# Antibody Fv variants against a bacterial T9SS type A sorting domain-containing protein

Target sequence: MPGTDLDQIRIVPNPYHIRAQDLQYGRDAASANRITFFNLPPKCTIKIFTERGDLVKTIEHTDNSGDESWNSLTDARQTIVSGLYIAYFETPEGESVYKKFIVIR

Starting Fv: VH: QVQLQESGPGLVKPSQTLSLTCTVSGYSITRVAVWNWIRQHPGKGLEWIGYIFYDGNTNYNPSLKSRVTISRDTSKNQFSLKLSSVTAADTAVYYCARDLVGFLYWGQGTLVTVSS VL: DVVMTQSPLSLPVTLGQPASISCRSSQSLLDENVLNVLEWFQQRPGQSPRLLIYGISNRASGVPDRFSGSGSGTDFTLKISRVEAEDVGVYYCYQEFRRPHTFGQGTKLEIK

Here is the predicted structure of the unmutated complex.
Amino acid sequence: MPGTDLDQIRIVPNPYHIRAQDLQYGRDAASANRITFFNLPPKCTIKIFTERGDLVKTIEHTDNSGDESWNSLTDARQTIVSGLYIAYFETPEGESVYKKFIVIR
Amino acid sequence: QVQLQESGPGLVKPSQTLSLTCTVSGYSITRVAVWNWIRQHPGKGLEWIGYIFYDGNTNYNPSLKSRVTISRDTSKNQFSLKLSSVTAADTAVYYCARDLVGFLYWGQGTLVTVSS
Amino acid sequence: DVVMTQSPLSLPVTLGQPASISCRSSQSLLDENVLNVLEWFQQRPGQSPRLLIYGISNRASGVPDRFSGSGSGTDFTLKISRVEAEDVGVYYCYQEFRRPHTFGQGTKLEIK
Repeated sequence: MPGTDLDQIRIVPNPYHIRAQDLQYGRDAASANRITFFNLPPKCTIKIFTERGDLVKTIEHTDNSGDESWNSLTDARQTIVSGLYIAYFETPEGESVYKKFIVIR
Repeated sequence: QVQLQESGPGLVKPSQTLSLTCTVSGYSITRVAVWNWIRQHPGKGLEWIGYIFYDGNTNYNPSLKSRVTISRDTSKNQFSLKLSSVTAADTAVYYCARDLVGFLYWGQGTLVTVSS
Repeated sequence: DVVMTQSPLSLPVTLGQPASISCRSSQSLLDENVLNVLEWFQQRPGQSPRLLIYGISNRASGVPDRFSGSGSGTDFTLKISRVEAEDVGVYYCYQEFRRPHTFGQGTKLEIK
């Protein structure tokens, strides 16, 4: 069920653990090792930044659900590193919020 | 090192517009960060005024939203606060601050007095 | 709006003794990513606020380990294990869980 309050967006799990997926390319990694965004509006753009301010991923959430997930690969298809990250959420109407999360490799 | 410095008039007459500028050095305001204005009333605590994101998107405290504009000038690496129709209740020290991982960088603050 | 209520508002402390400052929110601030919840600031006389604690319990760079933060839900605490003269000032909690972001009223710490 989609959210109505951007401040209630959640990023799970905490902390997010990245592990090597040498045998599970695109299968078990999709189910076992994903970052999930909850309470999303029906549509929004999700941008993920490093603590230093570098954009690593853009996700277009358009399926009208309240949930979205991410396999922790950058737009260049590289695994993100340990650290603090900023997720920025913006609706087509221009409403926005940011949330912080922790990644552990 | 990131540094922030507020500038603007220290005295503003009632009903006029308070206008302040924050000059940022050591970090481009077009890189990801949340650029905030926060004020501190005499004998009271801190109040969040609002922020502007690196991309220009703004969010304001609803108590001030009808009177507040936060904007930026990327060519000067500055962001600014305008607060219209001021009264004595707007007398405060005004701070600019950067949020990324906590509010680590604050300006020195500037006192603005609203008085006839 | 989320109201942050600090207790006590005035805190006289003997040097070397512990101090504890409470911050209570009017709404539950539950987020597994604690970085989106609460910060603590110190404001020494005549200075800008200085970040002490982010994400409820993480000390900012350069903050002595005698400062610690804890809490969840509606109840948050800043502790100073042994108060030093340099700790004089006003301490604020600040929630970023829900906009508008709000501060507590401040706790003035003084040496007896």

The site on this T9SS type A sorting domain-containing protein lay mostly on strands. VH covered a hydrophobic surface formed by target Phe49, Leu84, Ile86, Tyr88 and Tyr98. VL reached target Asp5, Asp7 and Asn14, and acidic residues from both chains met target Lys100.

All structures here were modeled, so every binding effect is a prediction and none is a measurement. Residues are numbered sequentially along each chain, without an antibody numbering scheme. Each variant was compared with the parent sequence, meaning the best design up to that point.

## The VH loops over the target's strands

VH D55N left predicted binding unchanged. In CDR-H2, Asp55 had packed against and hydrogen-bonded to target Tyr88 while lying close to the like charge of Glu90. Asn55 removed that charge and kept the hydrogen bond, but lost the packing. Elsewhere, VL Glu32 gained contact with target Val12, and VL Glu39 lost its salt bridge to target Lys100. These changes may have offset one another, and the edit was not kept.

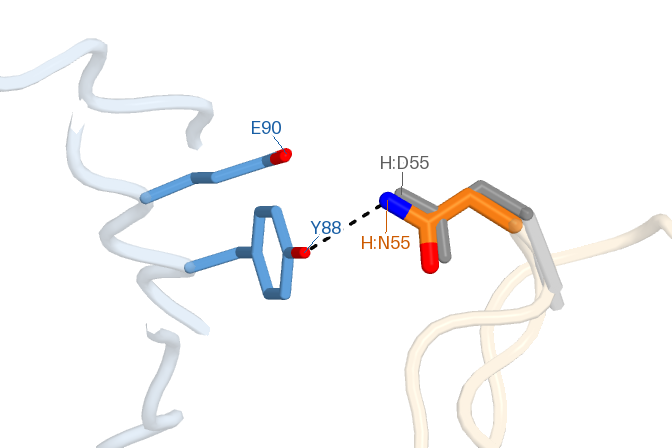
VH D55N beside target Tyr88 and Glu90, with the old side chain in gray, the new one in orange and target residues in blue. These views use one predicted model apiece and draw its polar contacts as dashes; only those that persist from model to model count as bonds in the text.

VH Y27K with VH L100V was predicted to be strongly deleterious. Tyr27 in CDR-H1 had only grazed target Arg52 and Gly53, while Leu100 in CDR-H3 had packed on target Ile86. The variant could not be placed reliably on the target. Valine may have been too short, or lysine unwelcome near Arg52, but the effects could not be separated.

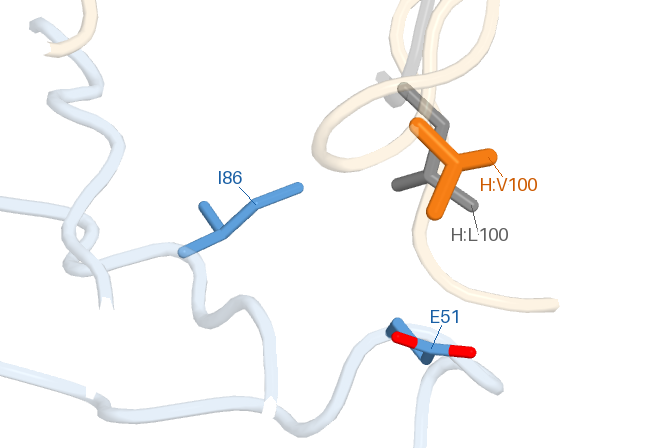
VH L100V with target Glu51 and Ile86.

With VH V32M, predicted binding improved greatly. Val32 in CDR-H1 had rested on target Phe49 and Gly53, and methionine kept those contacts while extending to Ile86. VH Tyr54 also gained packing on target Tyr88, as did VH Asp99 on target Tyr98. A longer, flexible nonpolar side chain probably fitted this hydrophobic surface more closely. This variant became the parent sequence.

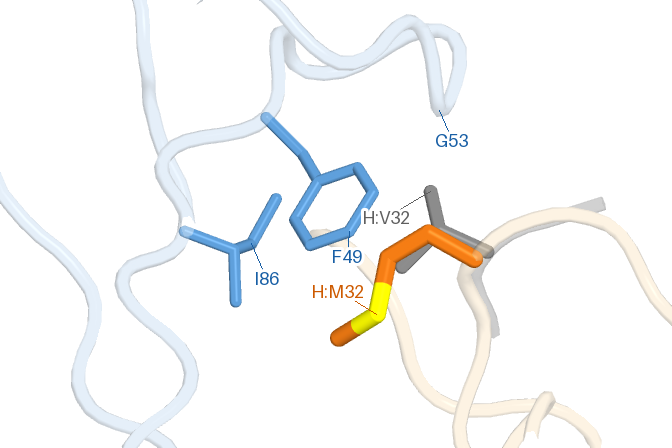
VH V32M with target Phe49, Gly53 and Ile86.

Combining VH Y27H and VH Y54R sharply reduced predicted binding. His27 remained marginal, just brushing target Arg52. In CDR-H2, Tyr54 had packed on target Phe49 and Tyr88, whereas Arg54 kept only Phe49. VH Phe53 also lost target Val97, and VH Arg31 lay near the like charge of target Arg52. Losing a ring from this aromatic cluster was a plausible cause, although neither edit was tested alone.

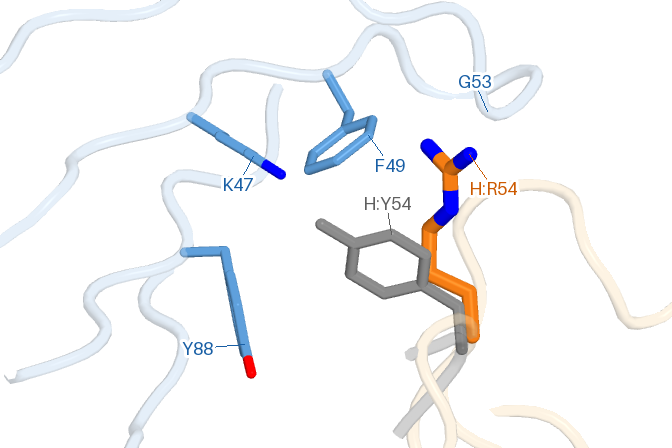
VH Y54R with target Lys47, Phe49, Gly53 and Tyr88.

## CDR-H2, the CDR3 loops and their neighbors

A large reduction in predicted binding followed VH N59Y with VL E96P. VH Asn59 had made no stable target contact, but VL Glu96 in CDR-L3 had formed a salt bridge with target Lys100. No dependable binding pose emerged. Proline cannot pair with lysine and restricts the backbone, either of which could have mattered, though the tyrosine may also have contributed.

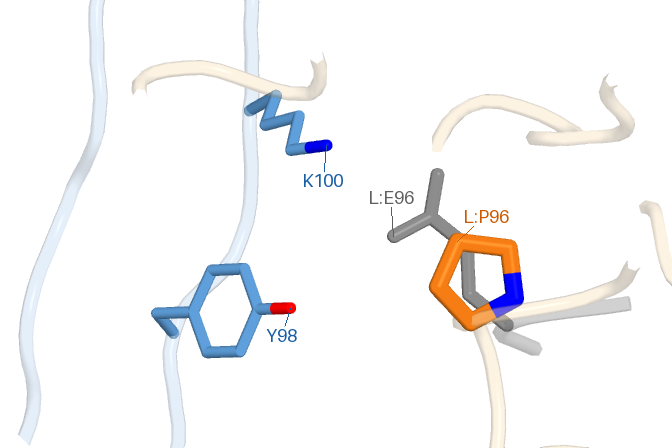
VL E96P near target Tyr98 and Lys100, with the variant superimposed on the parent's pose.

VH L100Y together with VL F97V was predicted to be deleterious. VH Leu100 had packed on target Glu51 and Ile86. Tyrosine kept both, added packing on target Thr50 and Gly53, and hydrogen-bonded to their backbones. VL residue 97 made only glancing contact with target Asp7 and Lys99 before and after the edit. The contacts did not explain the loss, and the added ones were no guarantee of a better design.

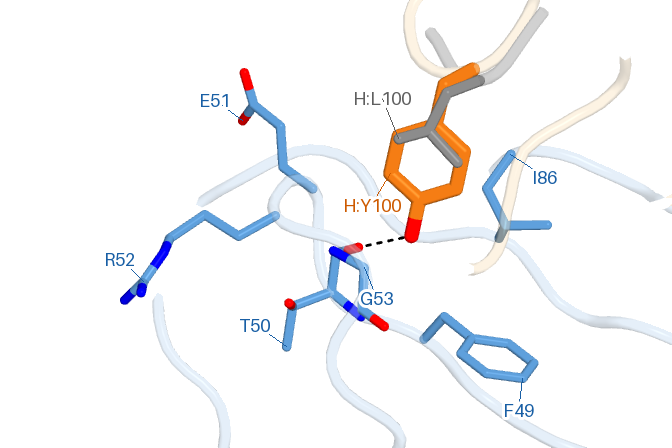
VH L100Y with target Phe49, Thr50, Glu51, Arg52, Gly53 and Ile86.

Predicted binding was greatly reduced by VH M32I with VH V101G. Ile32 retained target Phe49 and Gly53 but did not reach Ile86. Val101 in CDR-H3 had packed on target Glu51 and Leu84, while glycine left only faint contacts. CDR-H2 contacts shifted too, with VH Tyr54 losing target Phe49 and VH Asn57 losing Tyr88 and Glu90, despite new hydrogen bonds elsewhere. Both edits plausibly thinned the hydrophobic packing, in unknown proportions.

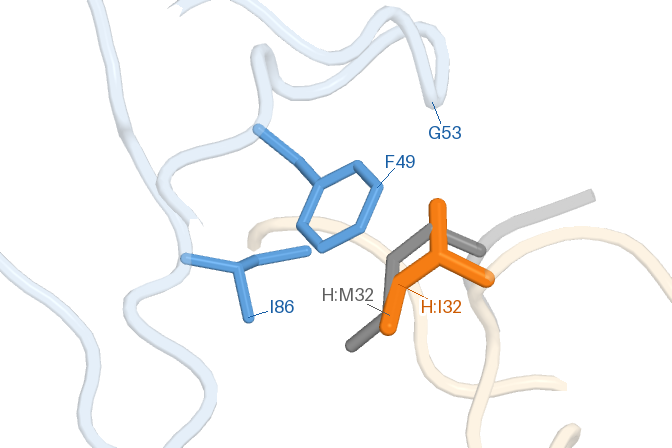
VH M32I with target Phe49, Gly53 and Ile86.

On its own, VH N59Y reduced predicted binding. Tyrosine gave this previously unengaged CDR-H2 position a hydrogen bond to the backbone of target Ser96, so the contacts offered no clear reason for the decline. The milder result suggested that VL E96P had added to the damage in the earlier pair.

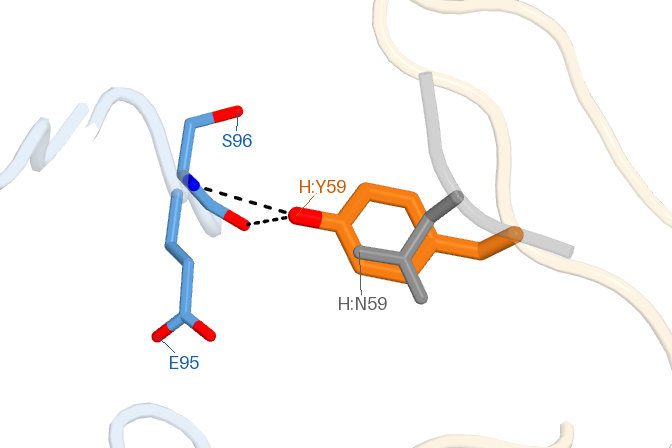
VH N59Y with target Glu95 and Ser96.

The pair VH N57G and VL L35I was predicted to be highly deleterious. VH Asn57 had hydrogen-bonded to target Tyr88 and Glu90, and glycine made no lasting contact. In CDR-L1, Leu35 had packed on target Phe101 and Ile102, whereas Ile35 lay against Pro15. VL Asp31 also lost its packing on target Arg10. Either the missing amide or the altered branching could have been responsible.

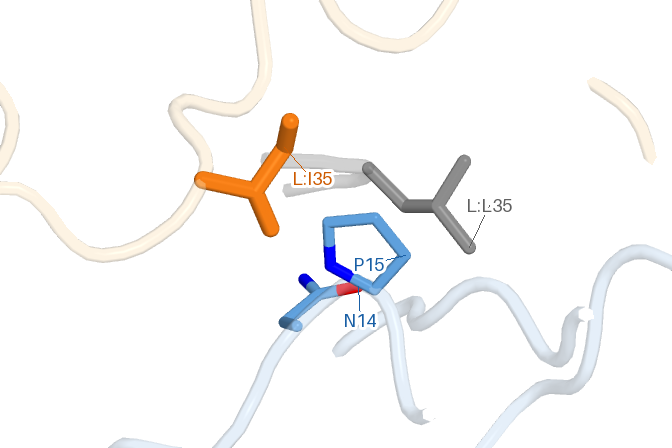
VL L35I near target Asn14 and Pro15, with the parent binder superimposed on the variant's pose.

VH F53R alone greatly reduced predicted binding. Phe53 in CDR-H2 had lain across target Tyr88, Ser96, Val97 and Tyr98, and the arginine variant had no well-defined pose. A flexible, charged side chain was probably a poor substitute for a flat nonpolar ring among these tyrosines.

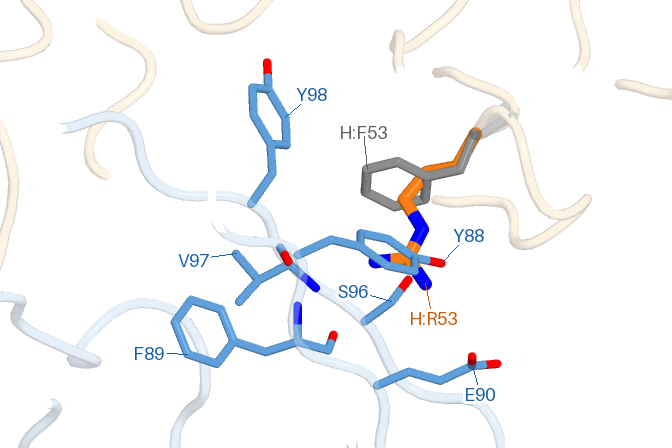
VH F53R near target Tyr88, Glu90, Ser96, Val97 and Tyr98, with the variant superimposed on the parent's pose.

## The polar rim and the hydrophobic patch

VL R99Q was predicted to be neutral. Arg99 in CDR-L3 had formed a salt bridge with target Asp7, packed on Asp7 and Val97, and hydrogen-bonded to the Ser96 backbone. Gln99 made only a hydrogen bond to Asp7 through its own backbone, while VH Asn59 took up the bond to Ser96. That exchange may have compensated for the loss. The parent sequence was retained.

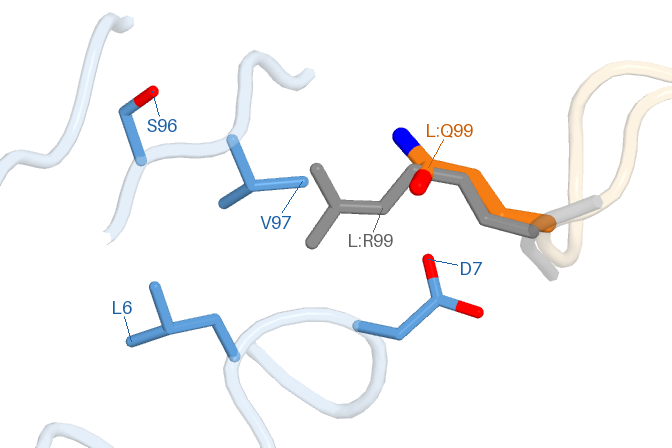
VL R99Q with target Leu6, Asp7, Ser96 and Val97.

When VH D55N was combined with VH G102H, predicted binding improved. Asn55 hydrogen-bonded to target Tyr88 and to Glu90, where aspartate had presented a like charge. In CDR-H3, Gly102 had only skimmed target Lys100, and His102 only skimmed Leu84. However, neighboring VH Val101 gained packing on target Ile86 and a backbone hydrogen bond to Lys100, suggesting a better-seated loop.

D55N had been neutral in the starting design, and G102H was never tested alone, so the gain could be assigned only to the pair. Both edits joined V32M in the parent sequence.

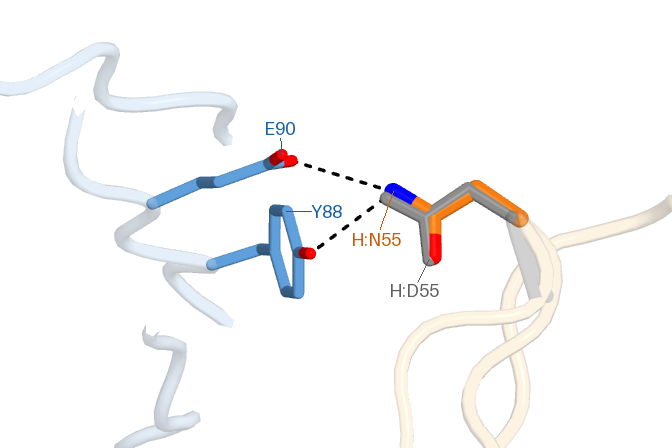
VH D55N with target Tyr88 and Glu90.

The reversion VH M32V was predicted to be deleterious. In this parent sequence, Met32 packed on target Phe49 and Gly53 without a clear Ile86 contact, and valine touched the same residues. The contacts therefore did not explain the difference. Methionine was nonetheless favored over valine in both backgrounds, perhaps because it filled the space more fully.

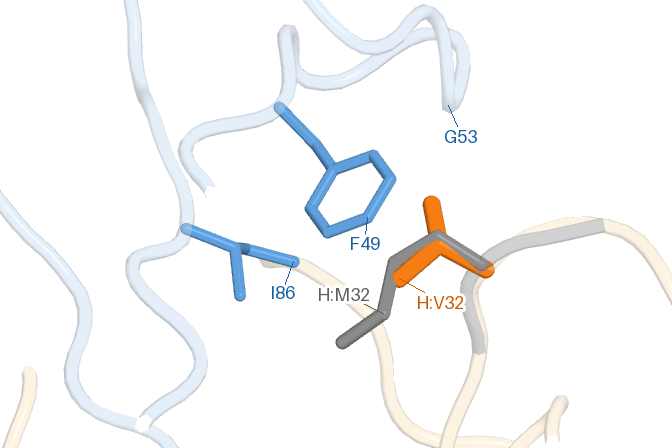
VH M32V with target Phe49, Gly53 and Ile86.

Predicted binding was unchanged by VL R98Y. Arg98 in CDR-L3 had formed a salt bridge with target Asp5 and packed on Asp7. Tyrosine kept the packing and replaced the salt bridge with a hydrogen bond to target Gln8, apparently an even trade. The edit was not carried forward.

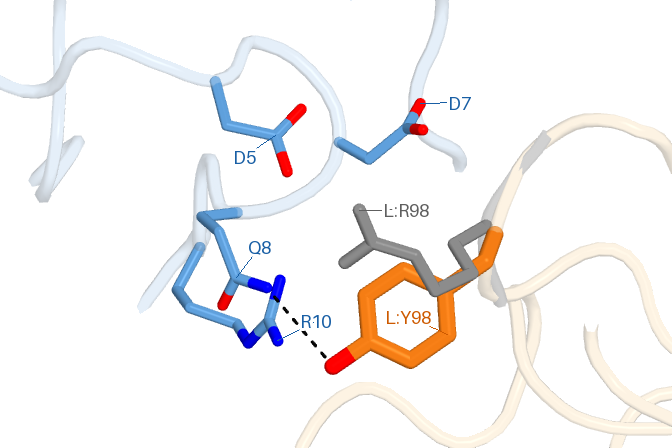
VL R98Y with target Asp5, Asp7, Gln8 and Arg10.

VH N55Y with VH V101T reduced predicted binding. Tyr55 packed on target Tyr88 but gave up asparagine's hydrogen bonds to Tyr88 and Glu90. Thr101 preserved valine's contacts with target Glu51, Leu84, Ile86 and Lys100, and added Tyr85. The lost hydrogen bonds were the more visible cost, but a hydroxyl against nonpolar residues could also have been unfavorable.

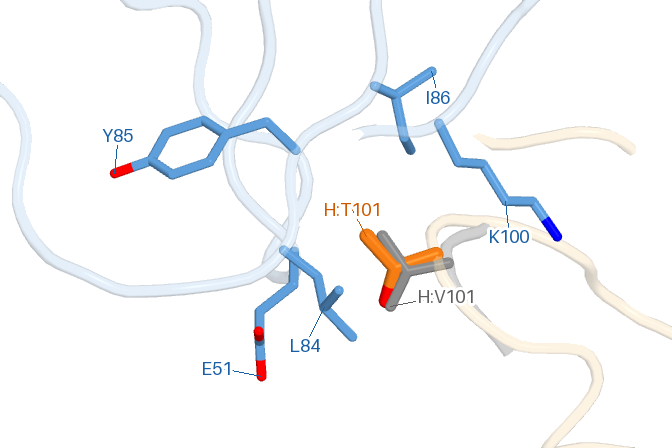
VH V101T with target Glu51, Leu84, Tyr85, Ile86 and Lys100.

The single edit VH V101K was predicted to be neutral. Lysine still packed on target Glu51 and Leu84 and kept the backbone hydrogen bond to Lys100. It gained a salt bridge with Glu51 but lost Ile86, while VL Leu35 and Asn36 lost some packing along target Lys99 to Phe101. The new charge pair may have balanced those losses. Val101 stayed in the parent sequence.

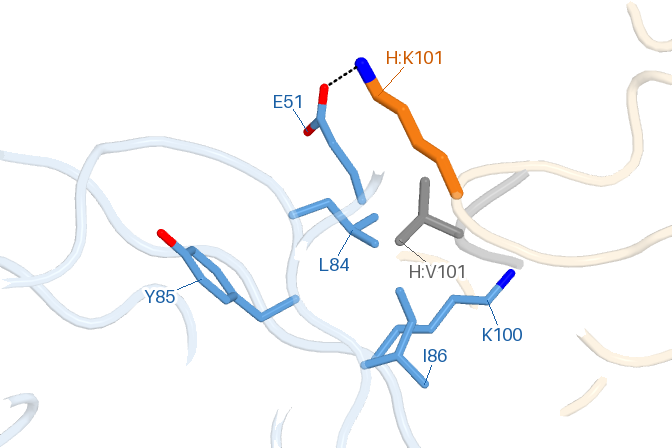
VH V101K with target Glu51, Leu84, Tyr85, Ile86 and Lys100.

## The VL loops at the edge of the site

VL E32D left predicted binding unchanged. This CDR-L1 residue hydrogen-bonded to target Asn14 through its own backbone both before and after the edit, which probably explained why a shorter acidic side chain made little difference. Glu32 was retained.

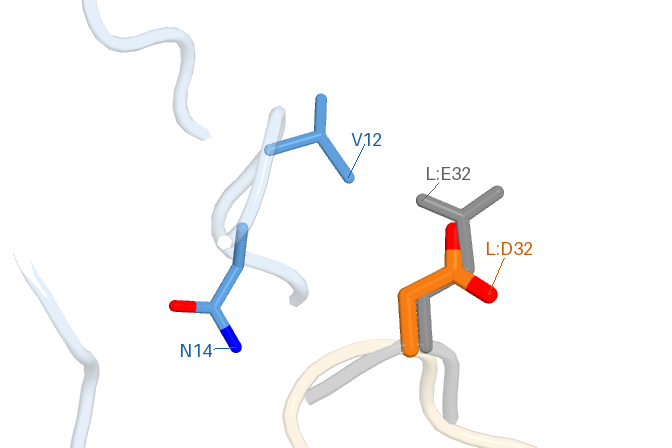
VL E32D with target Val12 and Asn14.

For VL R98Q, the predicted effect was neutral. Glutamine kept the packing on target Asp7 and exchanged the Asp5 salt bridge for a hydrogen bond. As with tyrosine, packing plus a polar contact appeared sufficient without a positive charge. The parent sequence stayed as it was.

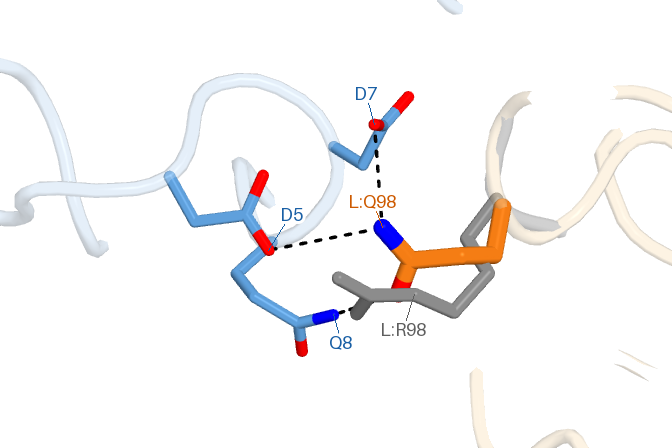
VL R98Q with target Asp5, Asp7 and Gln8.

## What this target wants from a binder

The best design carried VH V32M, D55N and G102H, with VL unaltered. Its interface was modeled with confidence, and its predicted binding was greatly improved over the start.

Final Fv: VH: QVQLQESGPGLVKPSQTLSLTCTVSGYSITRMAVWNWIRQHPGKGLEWIGYIFYNGNTNYNPSLKSRVTISRDTSKNQFSLKLSSVTAADTAVYYCARDLVHFLYWGQGTLVTVSS VL: DVVMTQSPLSLPVTLGQPASISCRSSQSLLDENVLNVLEWFQQRPGQSPRLLIYGISNRASGVPDRFSGSGSGTDFTLKISRVEAEDVGVYYCYQEFRRPHTFGQGTKLEIK

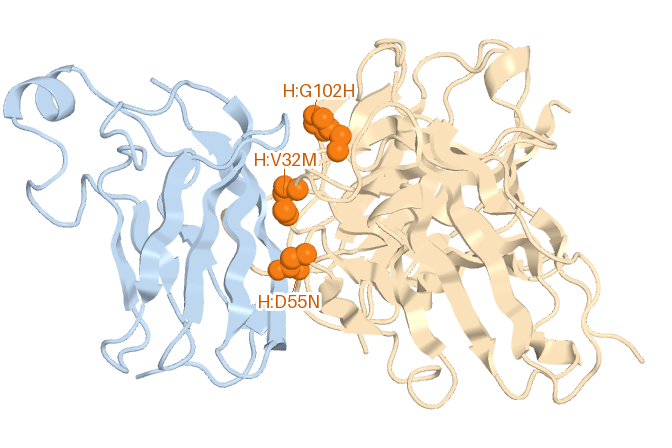
The whole final complex, with the target in pale blue, the binder in pale orange and side chains that differ from the start as orange spheres.

The predictions favored close nonpolar packing by VH on the target's strands. The clearest evidence was for methionine at VH 32, over target Phe49 and Gly53, and phenylalanine at VH 53, against target Tyr88 and Tyr98. Paired edits gave less direct support to VH Tyr54 and Leu100. VH 101 accepted valine or lysine, both able to pack on target Leu84.

Beside target Tyr88 and Glu90, the predictions favored neutral hydrogen-bonding amides at VH 55 and 57, although Asn55 helped only in a variant that also carried His102. The best design met target Lys100 with VH Asp99, VL Glu39 and VL Glu96, and packed VL Leu35 on target Phe101 and Ile102. Among these, only Glu96 and Leu35 were edited, each as part of a pair. The rim was more permissive, with VL 32, 98 and 99 each tolerating the substitutions tried.

The edits to avoid, by these predictions, were arginine at VH 53, valine at VH 32 and tyrosine at VH 59. Glycine at VH 57 or 101, proline at VL 96 and replacement of VH Tyr27 were also suspect, though seen only alongside other edits. An added hydrogen bond or salt bridge was not by itself a reason to expect stronger binding.